# Mutating a nanobody against bacterial glutaredoxin

Target, a bacterial glutaredoxin: MSTDATPQPIAVTLVHSPACHFCDDAEEALHELSAEYAIDVSVVYIDSPLGRTLVAVHRPAMNPLVLVDGAFFSSGRLPRKKLIKLLESRGARLATAGR

Starting nanobody, numbered sequentially rather than by an antibody scheme: QVQLVETGGGLVQPGGSLRLSCTASGFDDYMPPMNWVRQAPGKGLEWLSRISYSGKYTKYADSVKGRFTISRDNAKNTLYLQMNSLQPDDTAVYFCARLYGAGGSGDIYASSWGQGTQVTVSS

Computed backbone of the complex, before any changes:
């Protein structure tokens, strides 16, 4: 713990695929949440070596696969309320400037 | 080891335009969501814009909305900032960065920074 250190963000990995019904929704959600929460979003294409490995490990029923800190979080439509609850529980909400 | 290199800065007259580029290397996949920030002389960092990984979603600070346009070309691992209607108070060093917390009035935290490119708007 140090007040001088950059806070460690929560890693969010989106495994993107072509013809992906829910990928635009997930991308938009993560874009919006990045302004309020300390999340570091990475994207992995499903056809890449890492993407193939992640699909093989997590075997998602639907696309996109979303991981939080490397652990399975969701597949298919991103559950925004569940994600917000997880981020809040880990103290990831960014402070707003005082007024 | 990610490297970000900004280019395209320079001297321009008020009302002029510049296009900044940021070339990324060292990412294993495509560039993640990216941001532009600037630092005017004697001032702190100011977040300007963020773009999602596909380029479909963008956000701008009120100070530049309507004048600046963020874009990306993932095939070239390059991020762009088109700056129009430049004014003297746009004078700053401009950085591309992988950030979190960007777009709020709070602190900006970076996982990667470029070296910056100087933009000077003067008659």
């Amino acid at each position: 713990m140090s007040t001088d250190a950059t806070p460690q963000p929560i890693a969010v990995t989106l495994v993107h695929s072509p013809a992906c019904h829910f990928c635009d929704d997930a991308e938009e959600a993560l874009h919006e949440l990045s302004a309020e929460y300390a999340i570091d979003v990475s994207v992995v294409y499903i056809d890449s070596p890492l993407g193939r490995t992640l699909v093989a490990v997590h075997r998602p029923a639907m696309n996109p696969l979303v991981l939080v800190d490397g652990a399975f979080f969701s597949s298919g439509r991103l559950p925004r309320k569940k994600l917000i609850k997880l981020l809040e529980s880990r103290g990831a909400r960014l402070a707003t400037a005082g007024r | 080891q990610v490297q970000l290199v900004e280019t395209g800065g320079g001297l321009v007259q008020p009302g002029g335009s510049l296009r900044l580029s940021c070339t990324a290397s060292g990412f294993d996949d495509y560039m993640p969501p990216m941001n532009w920030v600037r630092q005017a002389p004697g001032k702190g960092l100011e977040w300007l814009s963020r773009i999602s990984y596909s380029g479909k979603y963008t956000k701008y600070a009120d100070s530049v909305k309507g004048r600046f346009t963020i874009s990306r070309d993932n095939a070239k691992n390059t991020l762009y900032l088109q700056m129009n209607s430049l004014q003297p108070d746009d004078t700053a060093v401009y950085f591309c960065a992988r950030l979190y917390g960007a777009g709020g009035s709070g602190d900006i935290y970076a996982s990667s920074w470029g070296q910056g490119t100087q933009v000077t708007v003067s008659s």

Every structure and every change in binding described here was predicted by computer rather than measured.

1. The first variant combined D29G in CDR1 with S52K in CDR2, and its modelled interaction was far weaker than that of the starting design. The binder's S52 had lain against target E27 and hydrogen-bonded to it, while D29 only grazed target V43, V44, Y45 and S48. The variant could not be placed reliably. Lysine may be too long for the serine's close fit, and glycine may loosen CDR1, but neither was tested alone. The starting design remained the incumbent.

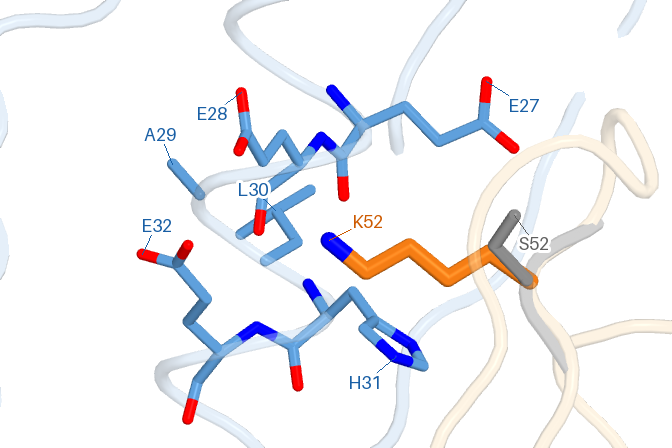
S52K overlaid on the earlier pose near target E27, E28 and H31, with the old side chain gray, the new one orange and target residues blue. In every panel, a dashed line is a polar contact in that particular model; a bond that most other predictions lack is treated as absent in the text.

2. Y100A, in CDR3, made the modelled interaction stronger. The tyrosine had touched target P9 and A38 and hydrogen-bonded to the backbone of P7; alanine sat against target P9 and D40. Nearby, binder Y109 gained contact with target L94, while binder G101 lost its backbone hydrogen bond to target S34. The smaller residue may have let the loop settle more favorably. Y100A was carried forward in the new incumbent.

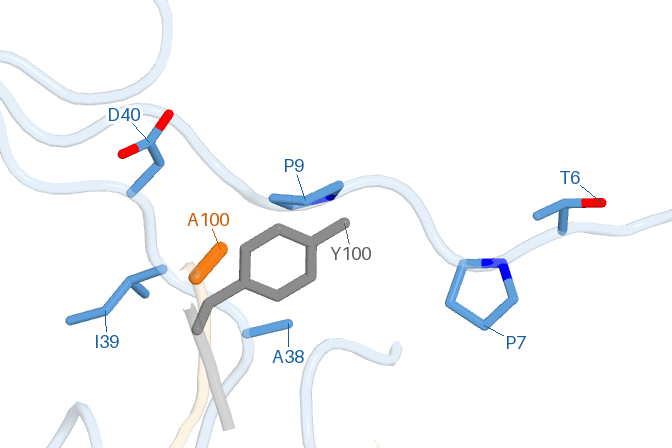
Y100A beside target P7, P9, A38 and D40.

3. With Y57L in CDR2, predicted binding fell sharply. The tyrosine had rested along a target helix, across E27, E28 and H31, and no dependable binding position emerged with leucine. A broad ring with a polar tip probably suits this charged and polar surface better than a branched hydrocarbon. Y57 stayed.

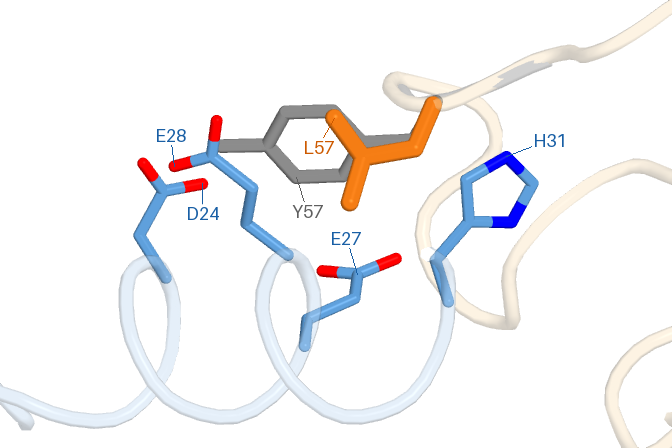
Y57L superimposed on the earlier pose, with target D24, E27, E28 and H31.

4. S54Y, also in CDR2, left the modelled interaction much weaker. The serine had hydrogen-bonded to target E27 through both its backbone and its side chain, and the variant's placement was uncertain. Tyrosine also carries a hydroxyl, but presumably holds it too far from the backbone to reproduce that grip. The mutation was dropped.

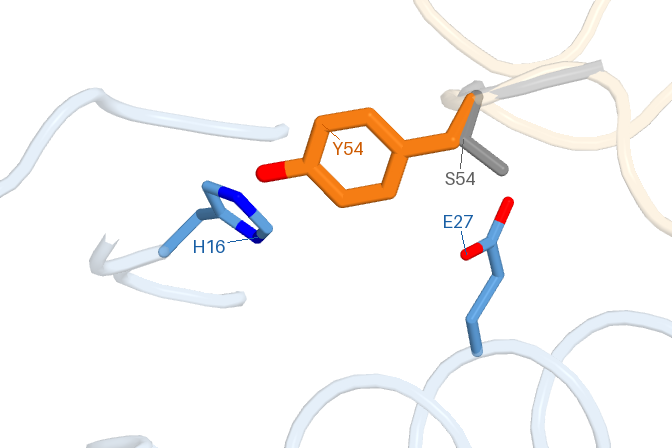
S54Y laid onto the earlier pose near target H16 and E27.

5. P32W in CDR1, together with R98K and A100I in CDR3, weakened the modelled interaction. Binder R98 had formed a salt bridge with target D40 and hydrogen bonds to S42 and the backbone of V41; lysine kept only the salt bridge. The new tryptophan reached target S42, and the isoleucine added target A38. Meanwhile, binder Y30 moved from target Y45 to S42, V44 and L50, and binder R50 lost touch with target S34. Losing arginine's hydrogen bonds was one plausible cost among several. The incumbent was retained.

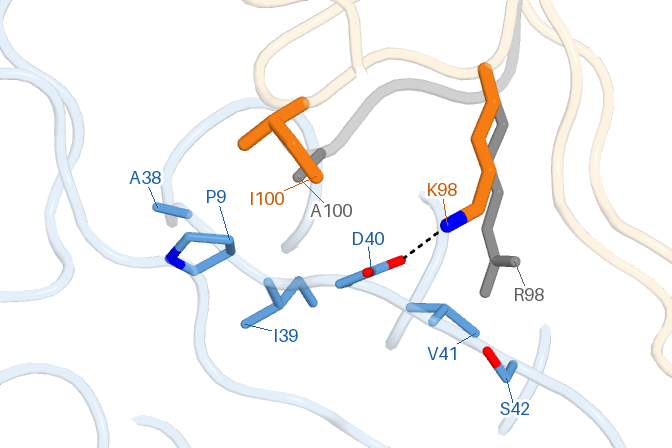
A100I and R98K with target P9 and the stretch from A38 to S42.

6. Pairing P32L with Y109F in CDR3 left predicted binding about the same. Where the proline had only brushed target V41, leucine leaned on S42, but phenylalanine gave up the tyrosine's contacts with target A38 and L94. Binder Y30 again traded target Y45 for S42, V44 and L50, and binder R98 lost its hydrogen bond to the target's V41 backbone. Gains and losses may have cancelled, and neither mutation was kept.

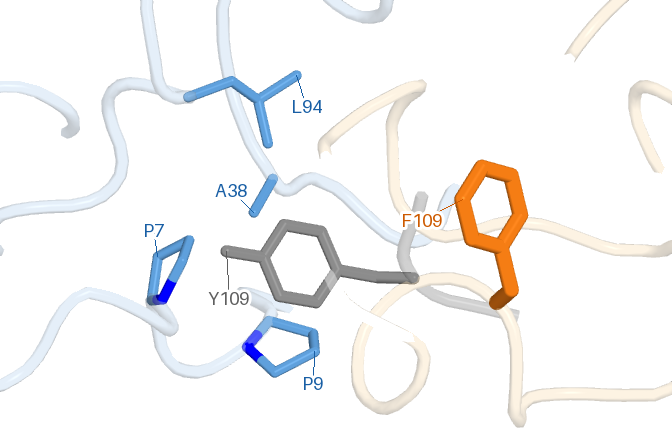
Y109F near target P7, P9, A38 and L94.

7. The modelled interaction became far weaker with A100H and G106Y, both in CDR3. The alanine had fitted against target P9 and D40, whereas the glycine had no lasting target contact. With no trustworthy structure for the variant, the cause stayed unclear, although even a glycine away from the target can matter by allowing a loop to turn tightly. The incumbent stood.

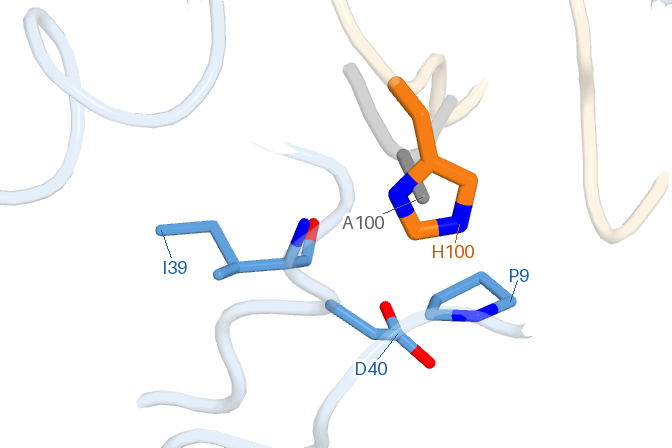
A100H beside target P9, I39 and D40.

8. D29L with G106V made no appreciable difference to the modelled interaction. In the incumbent, D29 touched target V44 and hydrogen-bonded to S48. Leucine held neither contact, and valine, like the glycine before it, did not engage the target steadily. The aspartate's contacts therefore seemed dispensable here, and binder position 106 did not strictly require glycine. Neither mutation was adopted.

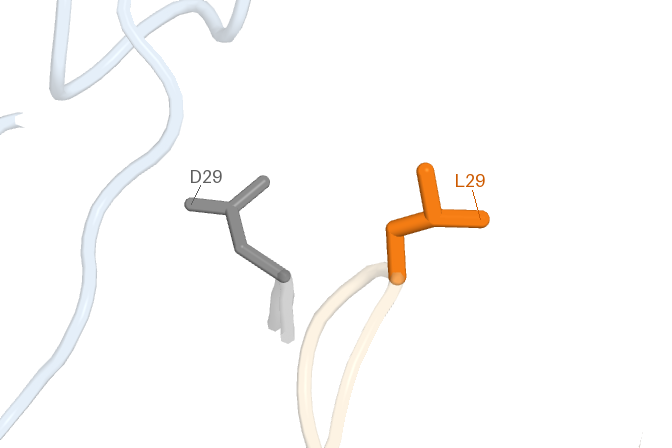
D29L with the old binder overlaid on the new pose and no target residue close enough to be drawn.

9. A variant carrying Y53F in CDR2, the reversion A100Y and Y109I was predicted to bind much more weakly. Phenylalanine stayed against target H16, E27 and V43, but lost the contact with L14 and the hydrogen bonds to H16 and E27. The restored tyrosine touched target P9 and D40, as alanine had, while the isoleucine met target T6 instead of A38 and L94. Both loops gave something up, so the loss could not be assigned to one mutation. All were discarded.

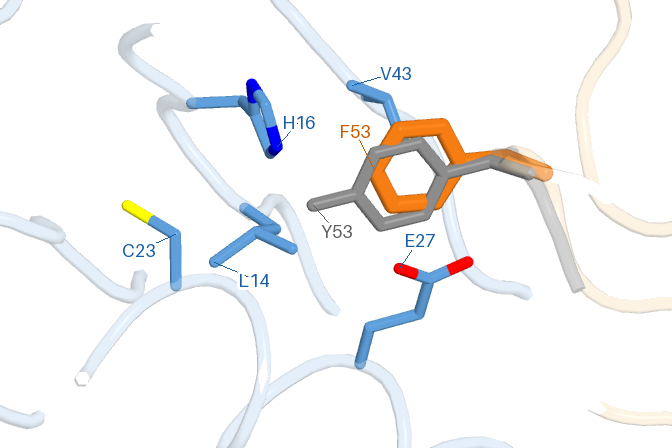
Y53F among target L14, H16, E27 and V43.

10. R50E, in CDR2, greatly weakened the modelled interaction. Arginine had stretched along target H31 and S34 and donated a hydrogen bond to the H31 backbone. No convincing arrangement was found with glutamate, which is shorter, cannot donate that bond and may be repelled by the helix's acidic residues. R50 was retained.

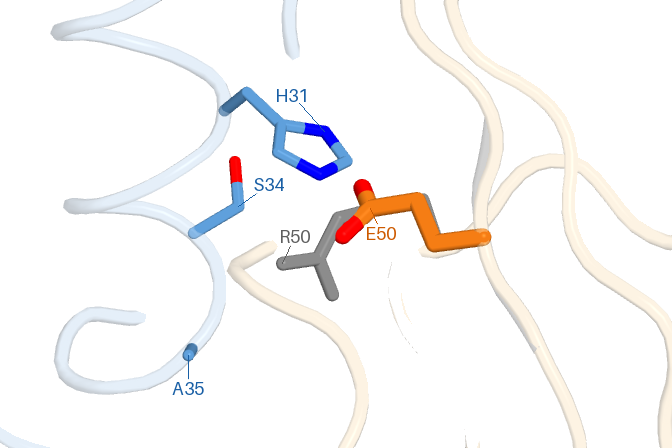
R50E overlaid on the earlier pose, facing target H31, S34 and A35.

11. Combining D29G with G103T in CDR3 caused a large drop in predicted binding. The aspartate had contacted target V44 and S48, binder G103 had only skimmed target A35, and the variant's position was unresolved. Since leucine had been tolerated at binder position 29, the lost aspartate contacts were an unlikely full explanation. Extra flexibility in CDR1 or reduced freedom in CDR3 could have contributed. The incumbent was unchanged.

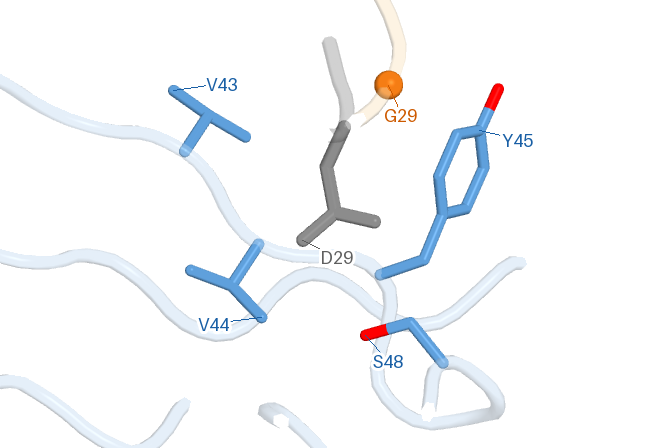
D29G placed on the earlier pose beside target V43, V44, Y45 and S48.

12. On its own, A100D made the modelled interaction far weaker. Alanine had sat against target P9 and D40, so aspartate would have brought a negative charge up to a nonpolar ring and another carboxylate. Repulsion was a likely cause, though the variant gave no reliable structure to confirm it. Alanine stayed.

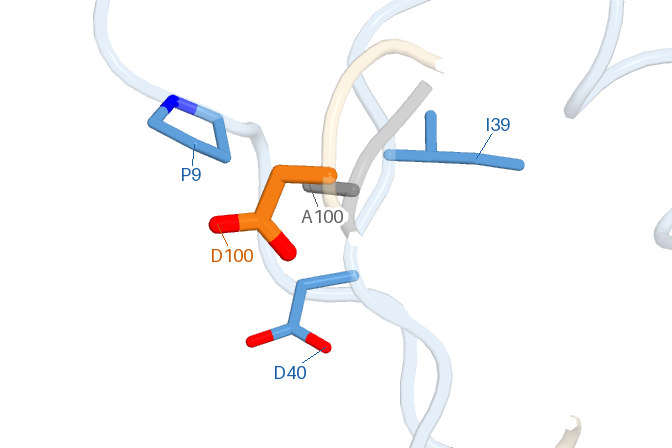
A100D superimposed on the earlier pose near target P9, I39 and D40.

13. Predicted binding was also much weaker when Y30G in CDR1 accompanied A100Y. Binder Y30 had covered target H16, V43 and Y45, and glycine has no side chain to take its place. The other mutation returned a large ring to the site by target P9 and D40. The complex could not be modelled with confidence, and the two effects could not be separated. The variant was set aside.

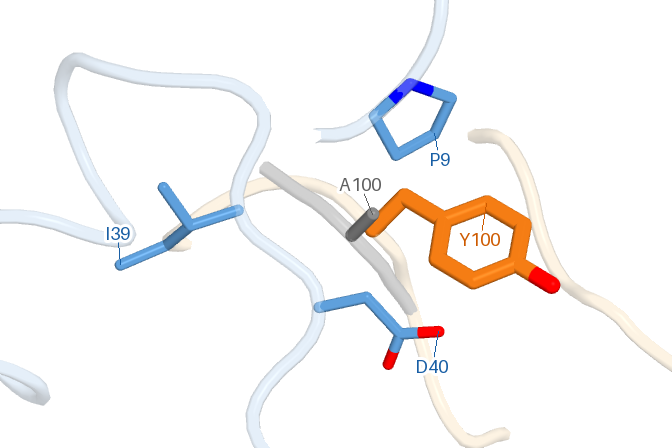
A100Y laid onto the earlier pose, with target P9, I39 and D40.

14. G101Y, in CDR3, left the strength of the modelled interaction essentially unchanged. Glycine's backbone hydrogen bond with target I39 gave way to tyrosine contacts with target A38 and L94 and a hydrogen bond to the P7 backbone. The binder shifted: its L99 reached target D40, its A100 left P9 and D40, and its Y109 left L94. The new ring apparently replaced existing contacts more than it added to them, and it was not carried forward.

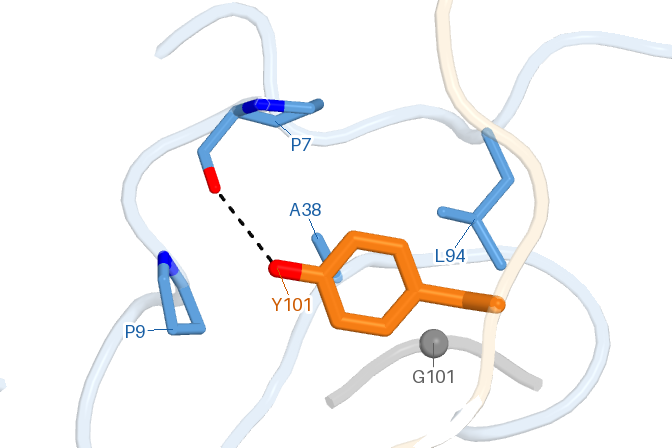
G101Y near target P7, P9, A38 and L94, with the old binder overlaid on the new pose.

15. Y53F together with A102F in CDR3 strengthened the modelled interaction. Binder F102 kept alanine's backbone hydrogen bond with target S34 and added packing against S34 and A35. Binder F53 lost target L14 and the hydrogen bond to H16, but still touched H16, E27 and V43, and this time preserved its backbone hydrogen bond to E27. Elsewhere, binder Y30 gained target V44 and binder R50 lost target S34. The extra coverage of the helix was a plausible source of the gain, though no variant isolated it. Both mutations entered the incumbent.

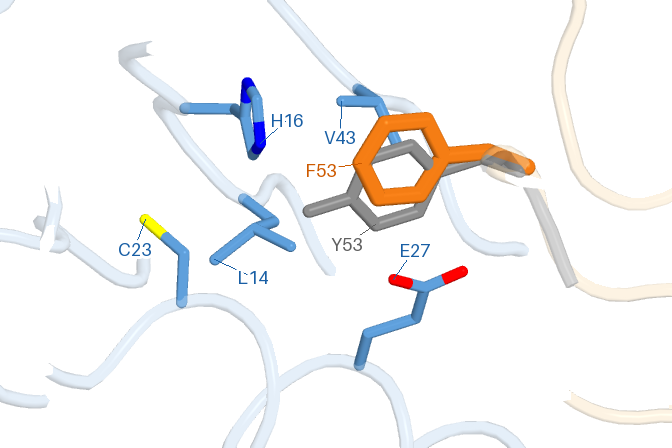
Y53F surrounded by target L14, H16, C23, E27 and V43.

16. Y30L, R98N and the CDR3 mutation S105M produced a far weaker modelled interaction. Binder Y30 had hydrogen-bonded to target H16 and spread over V43, V44 and Y45, while binder R98 had held target D40, V41 and S42. The serine had only glancing contact with target A97. The variant had no well-defined placement. Short, neutral asparagine cannot supply arginine's salt bridge, which may have mattered, but the other mutations could share responsibility. None was kept.

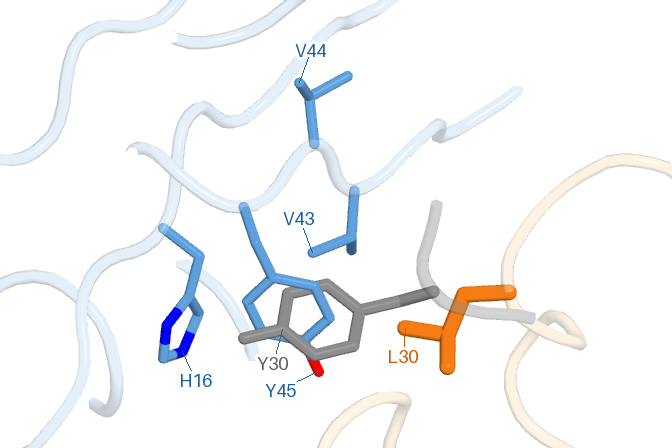
Y30L beside target H16, V43, V44 and Y45.

17. With S52T, S54R and Y109G, predicted binding dropped steeply. The binder adopted a different pose, without the serines' hydrogen bonds to target E27. Threonine still touched that glutamate, and arginine formed a salt bridge with target D25. Glycine retained none of the tyrosine's contacts with target T6, P7, A38 and L94. The new salt bridge apparently could not offset losses in both loops, and the incumbent remained.

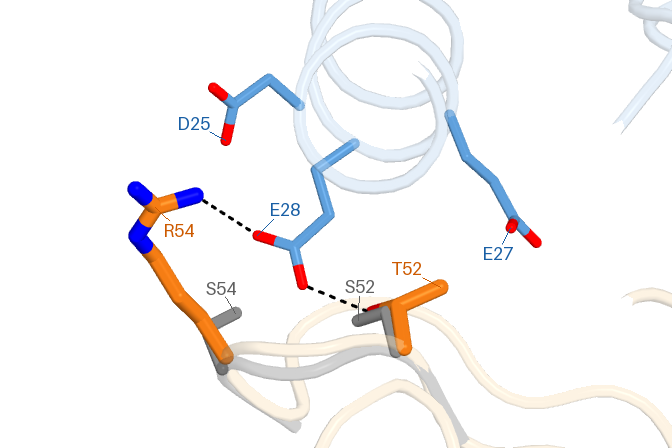
S54R and S52T near target D25, E27 and E28, with the old binder laid onto the new pose.

18. Y30V and M31I in CDR1, combined with A100Y, made the modelled interaction stronger. Valine gave up the tyrosine's contacts and touched target S42. Unlike the methionine, which had no steady contact, binder I31 lay against target Y45 and formed a backbone-to-backbone hydrogen bond with V43. Binder D29 switched its hydrogen bond from target S48 to the L50 backbone and rested against both residues. In CDR3, Y100 added target P7 and A38 to P9 and D40, although binder G101 and F102 lost their backbone bonds to target I39 and S34. Since alanine had earlier outperformed tyrosine at position 100, either the preference depended on surrounding residues or the CDR1 changes outweighed a cost. All three mutations were kept.

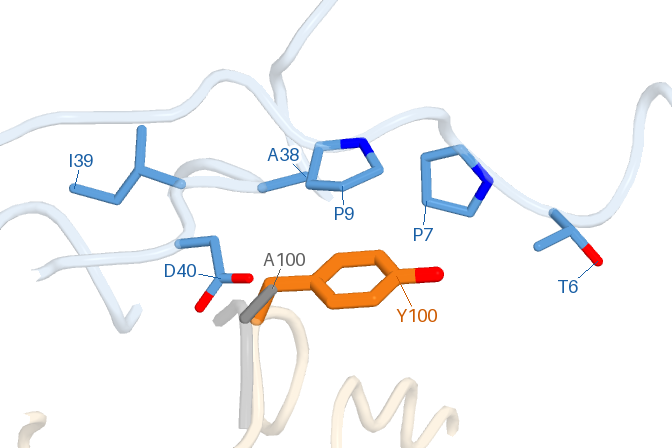
A100Y among target T6, P7, P9, A38, I39 and D40.

Variant 18 was the best design overall, with a confidently modelled interface and far stronger predicted binding than the start. Its net mutations were Y30V, M31I, Y53F and A102F, position 100 having returned to tyrosine.

Final sequence: QVQLVETGGGLVQPGGSLRLSCTASGFDDVIPPMNWVRQAPGKGLEWLSRISFSGKYTKYADSVKGRFTISRDNAKNTLYLQMNSLQPDDTAVYFCARLYGFGGSGDIYASSWGQGTQVTVSS

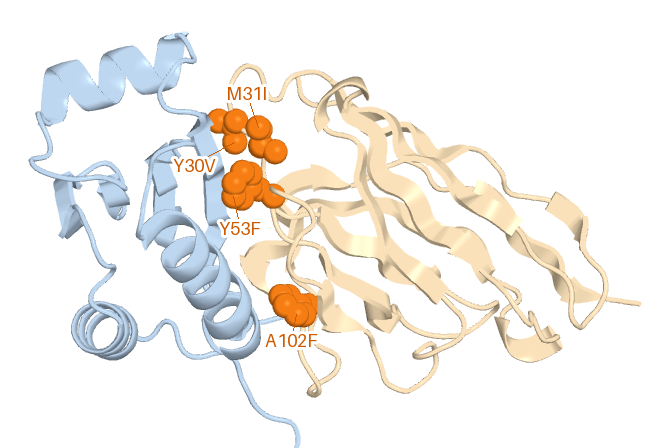
The whole final complex, with the target pale blue, the binder pale orange and side chains that differ from the start shown as orange spheres.

Against the target helix spanning D24 to A35, the predictions favored a CDR2 with small hydrogen-bonding residues, S52 and S54, at target E27, an aromatic ring at position 53, Y57 along the helix and R50 at target H31. Binder K56 supplied a salt bridge to target D24, though it was never varied. From CDR3, the best design placed F102 against target S34 and A35, R98 along target D40 to S42, and Y109 against target T6, P7 and L94. In CDR1, branched hydrophobic residues at positions 30 and 31 were favored as part of a combination that brought backbone pairing with target V43. Binder position 100 accommodated alanine or tyrosine, depending on the accompanying mutations.

The clearest changes to avoid, each predicted to weaken binding greatly on its own, were an acidic residue at binder position 50 or 100, a bulky ring at 54 and leucine in place of the ring at 57. Glycine at binder position 29, 30 or 109 and replacements for S52 or R98 were also disfavored, though less certainly, because they appeared only alongside other mutations.